The hard part of this site is that it asks for two kinds of chemistry at once. Exposed aromatic and aliphatic side chains want to be covered by something greasy and well fitted, while the acidic and polar groups around them, and the open backbone of a strand, want partners for their charges and hydrogen bonds. A binder that serves one need can easily neglect the other. The target is the heat shock protein HspQ from an alphaproteobacterium, possibly a single domain of it, and the binder is a nanobody. Nothing here was tested at the bench: the structures and the effects on binding are all a model's predictions.

The target chain: MESAKFGIGERVVHRLFKFSGIIIDVDPEFNNDEQWWLSIPAEIRPKKQQPFYHLLAMNGDESYKAYVSEQNLLIDHNHMPFEHPDLEDYFEITNDGDLVLIDQSYN

The starting nanobody: QVQLVETGGGLVQPGGSLRLSCTASGFNFSNRPVTWYRQAPGKQRELVAVITGDGSKTNYTDSVRGRFTISRDNTKNMVYLQMNSLKPEDTAVYYCNVYEVLSWGQGTQVTVSS

Both chains are numbered sequentially, so the nanobody's numbers do not follow an antibody scheme. In the starting model, the nanobody's CDR3 lies along the target strand that holds Tyr64 to Val68. Its Glu100 and Leu102 pair backbone to backbone with the target's Tyr67 and Lys65. Tyr99, also in CDR3, covers the target's Phe17, Ile40 and Ile44. From CDR1, Arg32 and Pro33 reach the same greasy area, and in CDR2 Lys57 forms a salt bridge with the target's Glu43. Each round below changes one or two nanobody residues in the running best, which at first is this starting design.

The first round pairs Arg32Tyr in CDR1 with Lys57His in CDR2. Together they are predicted to be very harmful, and the starting design stays the running best. Arg32 had packed on the target's Phe17 and Phe19 and hydrogen-bonded to Tyr64, while Lys57 had held its salt bridge to Glu43. The model does not place either replacement reliably. One plausible reason is lost positive charge, since tyrosine has none and histidine is often neutral, but the pair cannot be split.

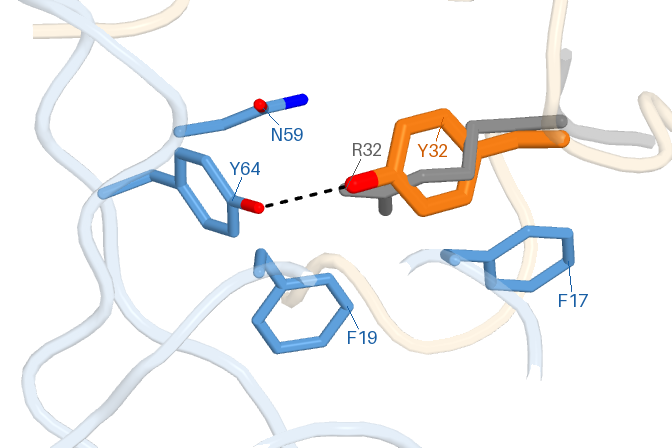
Close-up of Arg32Tyr near the target's Phe17, Phe19, Asn59 and Tyr64, with the old side chain in gray, the new one in orange and the target's residues in blue. Dashes in these pictures mark polar contacts in a single prediction; the description keeps to bonds found in a majority of the models.

Next come two CDR3 mutations, Tyr99Ser and Leu102Val. The model expects this pair to be harmful, so the running best is unchanged. Tyr99 had covered the target's Phe17, Ile40 and Ile44; Leu102 had packed on Lys65, Ala66 and Tyr67 while its backbone paired with Lys65. Neither new residue settles into a trustworthy position. Serine is small and polar, so it probably leaves much of the greasy surface bare, though how much the valine matters is unclear.

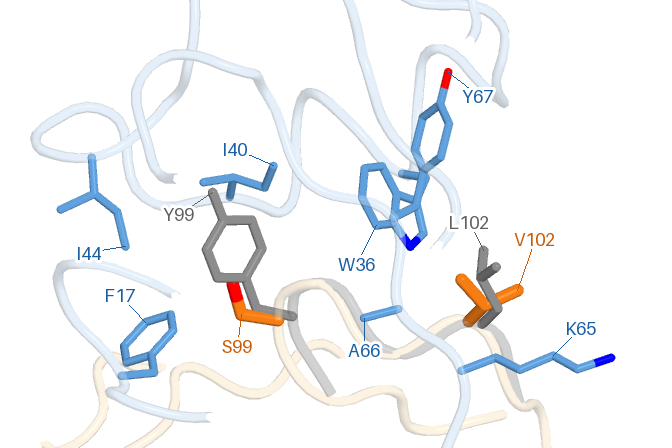
Close-up of Tyr99Ser and Leu102Val near the target's Phe17, Trp36, Ile40, Ile44, Lys65, Ala66 and Tyr67.

The third round moves to the start of CDR1 with Phe27Leu and Asn28Leu. This pair is predicted to be helpful, and it becomes the running best. Phe27 had packed on the target's Tyr64, and the backbone of Asn28 had hydrogen-bonded to Glu62. Now the backbone of Leu27 makes the bond to Glu62, and Leu28 only grazes that residue. On paper the contacts are no richer than before, so they do not explain the gain.

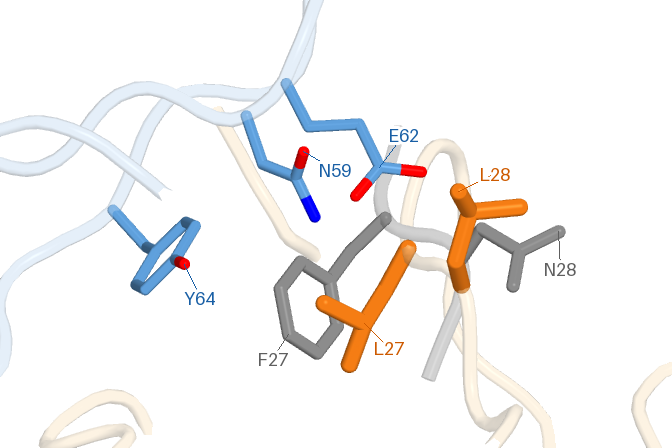
Close-up of Phe27Leu and Asn28Leu near the target's Asn59, Glu62 and Tyr64.

A single mutation follows at the same edge of CDR1: Leu27Asn. It, too, is predicted to be helpful, and Asn27 is carried forward. The backbone hydrogen bond from Leu27 to the target's Glu62 disappears, and the asparagine has only a marginal contact with Asn59. The interface therefore gives no reason for the improvement. A polar side chain may simply be more at ease than leucine where so little of the target covers it.

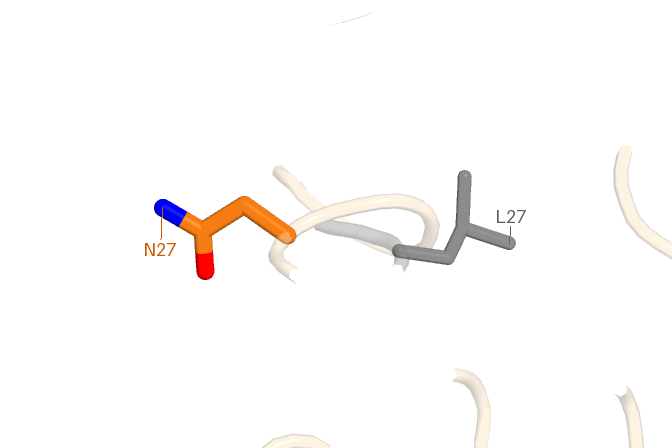
Close-up of Leu27Asn, with the old nanobody laid onto the new pose and no target residue close enough to be drawn.

Round five combines Arg32Ile in CDR1 with Val50Pro in CDR2. The prediction is very harmful, and the running best stands. Arg32 had supplied packing on the target's Phe17 and Phe19 plus a hydrogen bond to Tyr64; Val50 had packed on Pro41 in the starting model. Neither replacement can be placed with confidence. Isoleucine can be greasy against the phenylalanines but cannot make the arginine's hydrogen bond, which may be part of the problem. The proline could be to blame as well.

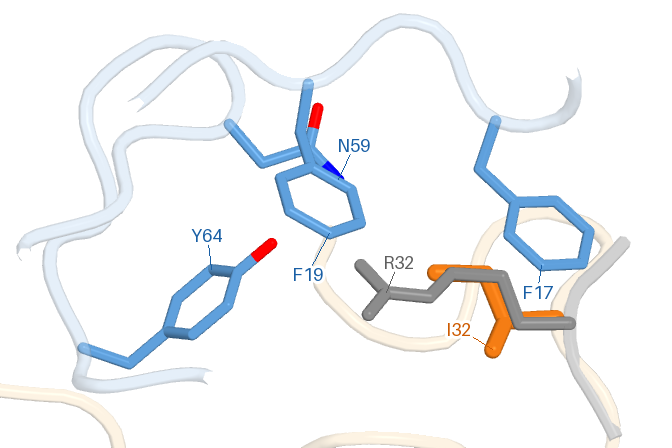
Close-up of Arg32Ile near the target's Phe17, Phe19, Asn59 and Tyr64.

Back in CDR3, the sixth round tries Tyr99Val with Glu100Ser. Both are rejected, as the pair is predicted to be harmful. In the running best, Tyr99 touches the target's Trp36 as well as Phe17, Ile40 and Ile44; Val99 keeps only Phe17. Ser100 retains the backbone pairing with Tyr67 and packs on Phe19, but Glu100's hydrogen bond to His14 is gone. Leu47 gains a contact with Leu38. The smaller valine probably covers too little, although the serine may contribute.

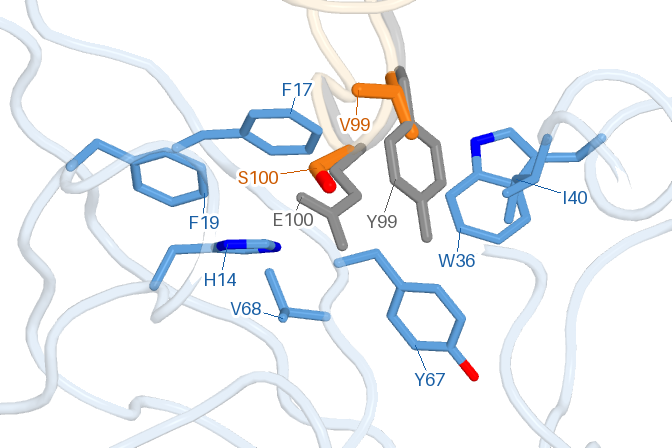
Close-up of Tyr99Val and Glu100Ser near the target's His14, Phe17, Phe19, Trp36, Ile40, Tyr67 and Val68.

Arg32Met and Ser103Asp, one in CDR1 and one at the end of CDR3, make up round seven. The model calls the combination harmful, and the running best does not change. Met32 still packs on the target's Phe17 and Phe19 but loses the arginine's hydrogen bond to Tyr64. Asp103, like the serine before it, makes only slight contact with Tyr64 and Lys65. Nearby, Pro33, Tyr99 and Glu100 each lose a packing contact. The missing polar contact at position 32 is a reasonable suspect, not a proven one.

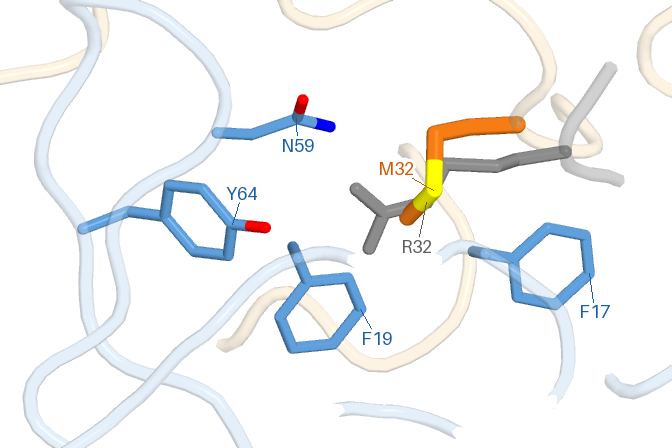
Close-up of Arg32Met near the target's Phe17, Phe19, Asn59 and Tyr64.

Round eight changes two residues in CDR3, Glu100Pro and Leu102Val. This time the prediction is helpful, and both mutations enter the running best. Pro100 gives up the glutamate's hydrogen bond to the target's His14 but packs on Phe17, Phe19, Trp36 and Val68, and its backbone still pairs with Tyr67. Val102 keeps its backbone pairing with Lys65, swaps packing on Tyr67 for packing on Trp36, and stays against Lys65 and Ala66. A nonpolar residue plausibly suits this aromatic surface better than a charged one, but the two mutations were not separated.

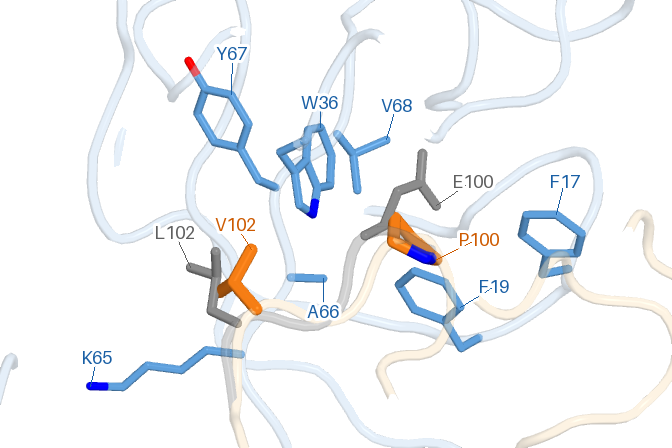
Close-up of Glu100Pro and Leu102Val near the target's Phe17, Phe19, Trp36, Lys65, Ala66, Tyr67 and Val68.

Arg32Lys is tested alone in round nine. It is predicted to be harmless, with no clear change either way, so arginine is kept. In the running best, Arg32 packs on the target's Phe17 and Phe19 and hydrogen-bonds to Asn59 and Tyr64. Lys32 retains only the packing on Phe17. Having lost so many contacts at so little cost, lysine may be helped by keeping the positive charge.

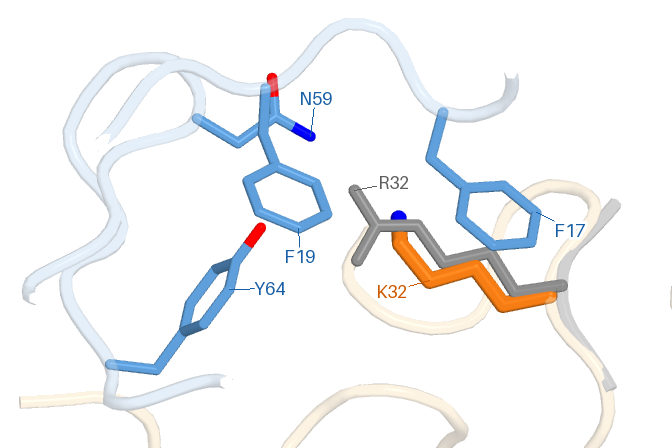
Close-up of Arg32Lys near the target's Phe17, Phe19, Asn59 and Tyr64.

The tenth round brings two larger side chains into CDR1, Pro33Trp and Thr35His. As a pair they are predicted to be very harmful, and they go no further. Pro33 had packed on the target's Phe17, Pro41 and Ile44; Trp33 touches Pro41 and Glu43 instead. His35 keeps Thr35's packing on Ser39 and even adds a hydrogen bond to its backbone. Around them, Arg32, Thr52 and Tyr99 each lose a contact, while Pro100 gains one with Ala66. Added bulk may be disturbing a close fit.

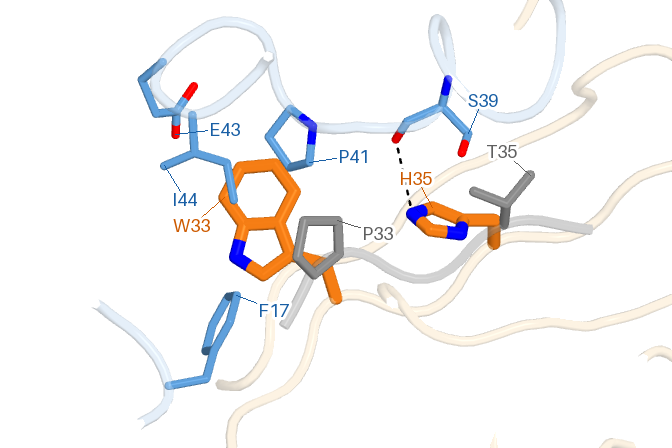
Close-up of Pro33Trp and Thr35His near the target's Phe17, Ser39, Pro41, Glu43 and Ile44.

Round eleven makes two small trims in CDR3, Tyr99Phe and Ser103Ala. Even so, the pair is predicted to be harmful, and the running best remains. Phe99 preserves every packing contact of the tyrosine, with the target's Phe17, Trp36, Ile40 and Ile44. Ala103 loses the serine's faint touch on Tyr64 and Lys65, and Val102 moves off Trp36. These differences are too small to account for the result convincingly; the lost tyrosine hydroxyl might matter, but no listed contact shows it.

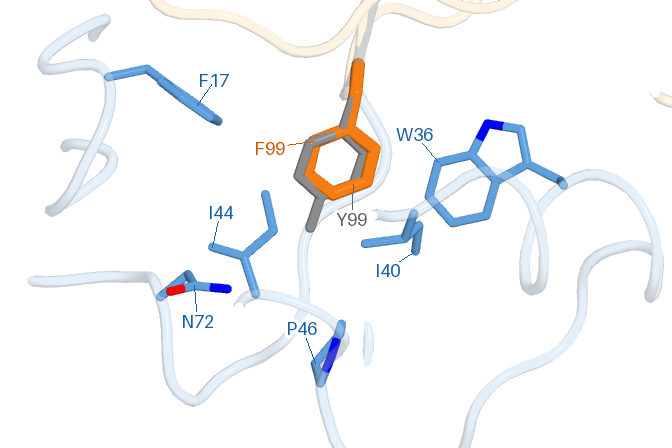
Close-up of Tyr99Phe near the target's Phe17, Trp36, Ile40, Ile44, Pro46 and Asn72.

In round twelve, Arg32Ser and Tyr99Thr shorten two neighboring contact residues at once. The predicted effect is very harmful, and the running best holds. Arg32 had joined packing on the target's Phe17 and Phe19 to hydrogen bonds with Asn59 and Tyr64, and Tyr99 had covered Phe17, Trp36, Ile40 and Ile44. The model finds no dependable position for either substitute. Both are probably too small to replace what was there.

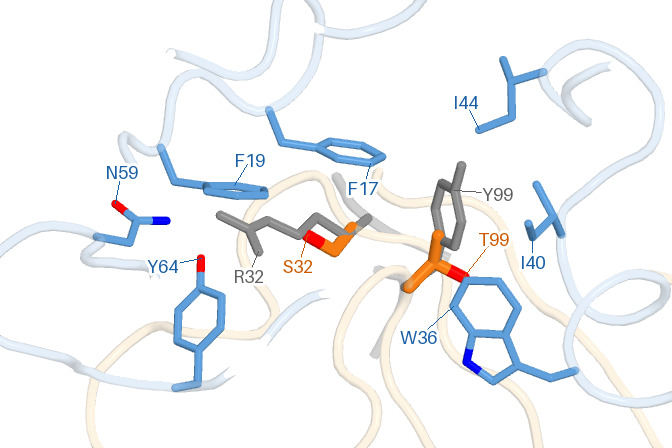
Close-up of Arg32Ser and Tyr99Thr near the target's Phe17, Phe19, Trp36, Ile40, Ile44, Asn59 and Tyr64.

Round thirteen also uses Arg32Ser, now beside Pro33Lys. Again the model predicts a very harmful change, and neither mutation is kept. Besides the arginine's contacts, this pair puts at risk Pro33's packing on the target's Phe17, Pro41 and Ile44. The new side chains have no reliable placement. A charged lysine seems a poor match for that nonpolar surface, but the serine next to it prevents a clean verdict.

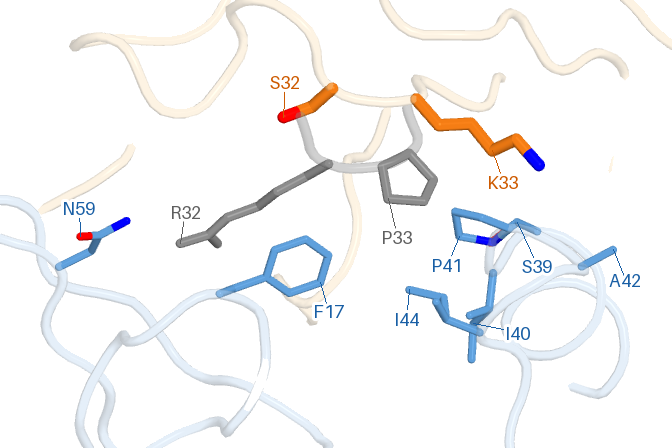
Close-up of Arg32Ser and Pro33Lys near the target's Phe17, Ser39, Ile40, Pro41, Ala42, Ile44 and Asn59.

Tyr99Leu, in round fourteen, is a single mutation, so its effect can be read directly. It is predicted to be harmful, and Tyr99 stays. Leu99 still packs on the target's Phe17, Trp36 and Ile40 but loses Ile44, and Pro33 lets go of Ile44 too. Greasiness alone therefore seems insufficient here; the tyrosine's larger, aromatic side chain probably fills the site better.

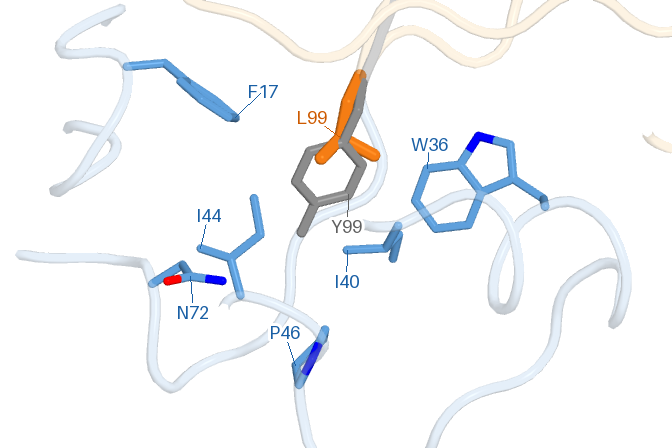
Close-up of Tyr99Leu near the target's Phe17, Trp36, Ile40, Ile44, Pro46 and Asn72.

Round fifteen joins Leu28Val in CDR1 to Ser103Asp in CDR3. The pair is predicted to be helpful and becomes the running best. Leu28 had packed on the target's Tyr64; Val28 does so as well and adds Glu62. Asp103 now packs on Tyr64, and its side chain hydrogen-bonds to the backbone of Lys65, where Ser103 had made only slight contact. That new bond is a likely contributor, though the valine may share the credit. Ser103Asp failed earlier beside Arg32Met, so its company or its surroundings evidently matter.

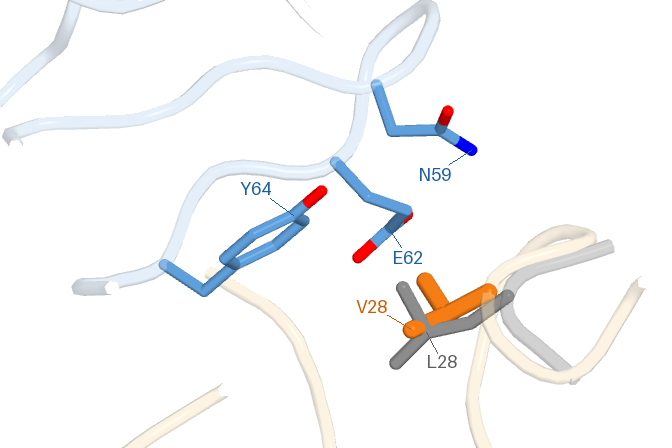
Close-up of Leu28Val near the target's Asn59, Glu62 and Tyr64.

Round sixteen pairs Arg32Gln with Pro100Asp. The prediction is very harmful, and the running best is left as it was. Gln32 replaces the arginine that packs on the target's Phe17 and Phe19 and bonds to Asn59 and Tyr64. Asp100 replaces the proline that packs on Phe17, Phe19, Trp36 and Val68. Neither newcomer is confidently placed. A negative charge is an unlikely partner for that nonpolar surface, and glutamine lacks arginine's charge, but their shares cannot be told apart.

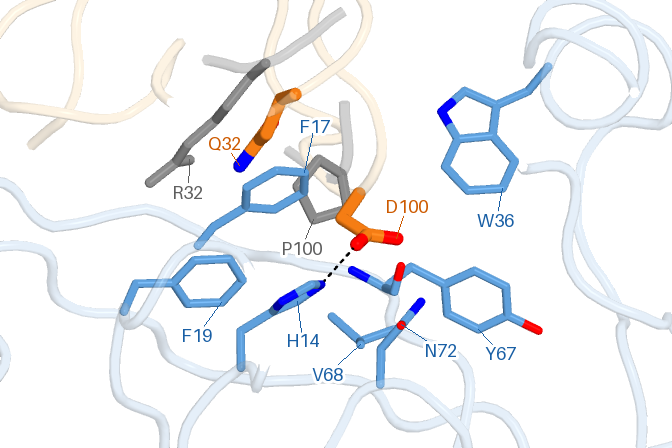
Close-up of Pro100Asp and Arg32Gln near the target's His14, Phe17, Phe19, Trp36, Tyr67, Val68 and Asn72.

The best design is therefore the one from round fifteen, which carries Phe27Asn, Asn28Val, Glu100Pro, Leu102Val and Ser103Asp relative to the start. It is predicted to be a far better binder than the starting nanobody.

The best design: QVQLVETGGGLVQPGGSLRLSCTASGNVFSNRPVTWYRQAPGKQRELVAVITGDGSKTNYTDSVRGRFTISRDNTKNMVYLQMNSLKPEDTAVYYCNVYPVVDWGQGTQVTVSS

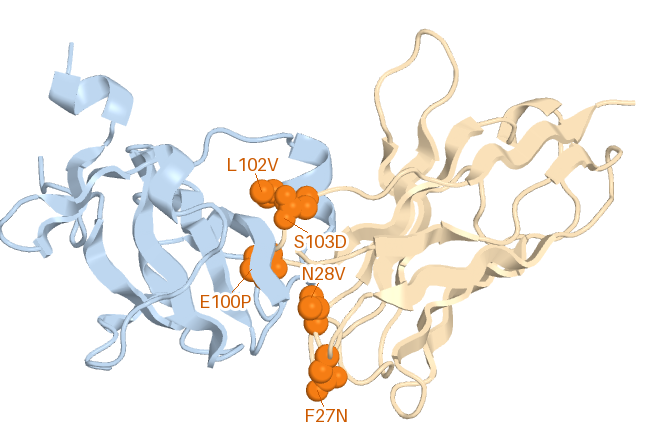
The whole final complex, with the target in pale blue, the nanobody in pale orange and the side chains that differ from the start shown as orange spheres.

What this target wants, as far as the predictions go, is a nanobody that covers its greasy surface closely while answering the polar groups around it. Position 99 calls for tyrosine against the target's Phe17, Trp36, Ile40 and Ile44. Leucine is harmful there on its own, and serine, valine, threonine and even phenylalanine all appear in harmful pairs. Position 32 favors a long, positively charged side chain: arginine and lysine score alike, whereas every pair that removes the charge is harmful, though a partner mutation always clouds the comparison. At position 33, proline is the safe choice beside Phe17, Pro41 and Ile44, since tryptophan and lysine appear only in very harmful pairs.

Along the target's strand, the predictions favor keeping the backbone pairing of positions 100 and 102 with Tyr67 and Lys65. Between those anchors, proline at 100 suits the aromatic surface, while serine and aspartate there belong to harmful pairs. Valine at 102 is acceptable in the right company. Aspartate at 103 can reach the backbone of Lys65, and a small greasy residue at 28 can rest on Tyr64 and Glu62. Asparagine at 27 helps for reasons the contacts do not reveal. Above all, the predictions advise against shrinking Tyr99, removing the charge at 32, or putting an acidic side chain at 100.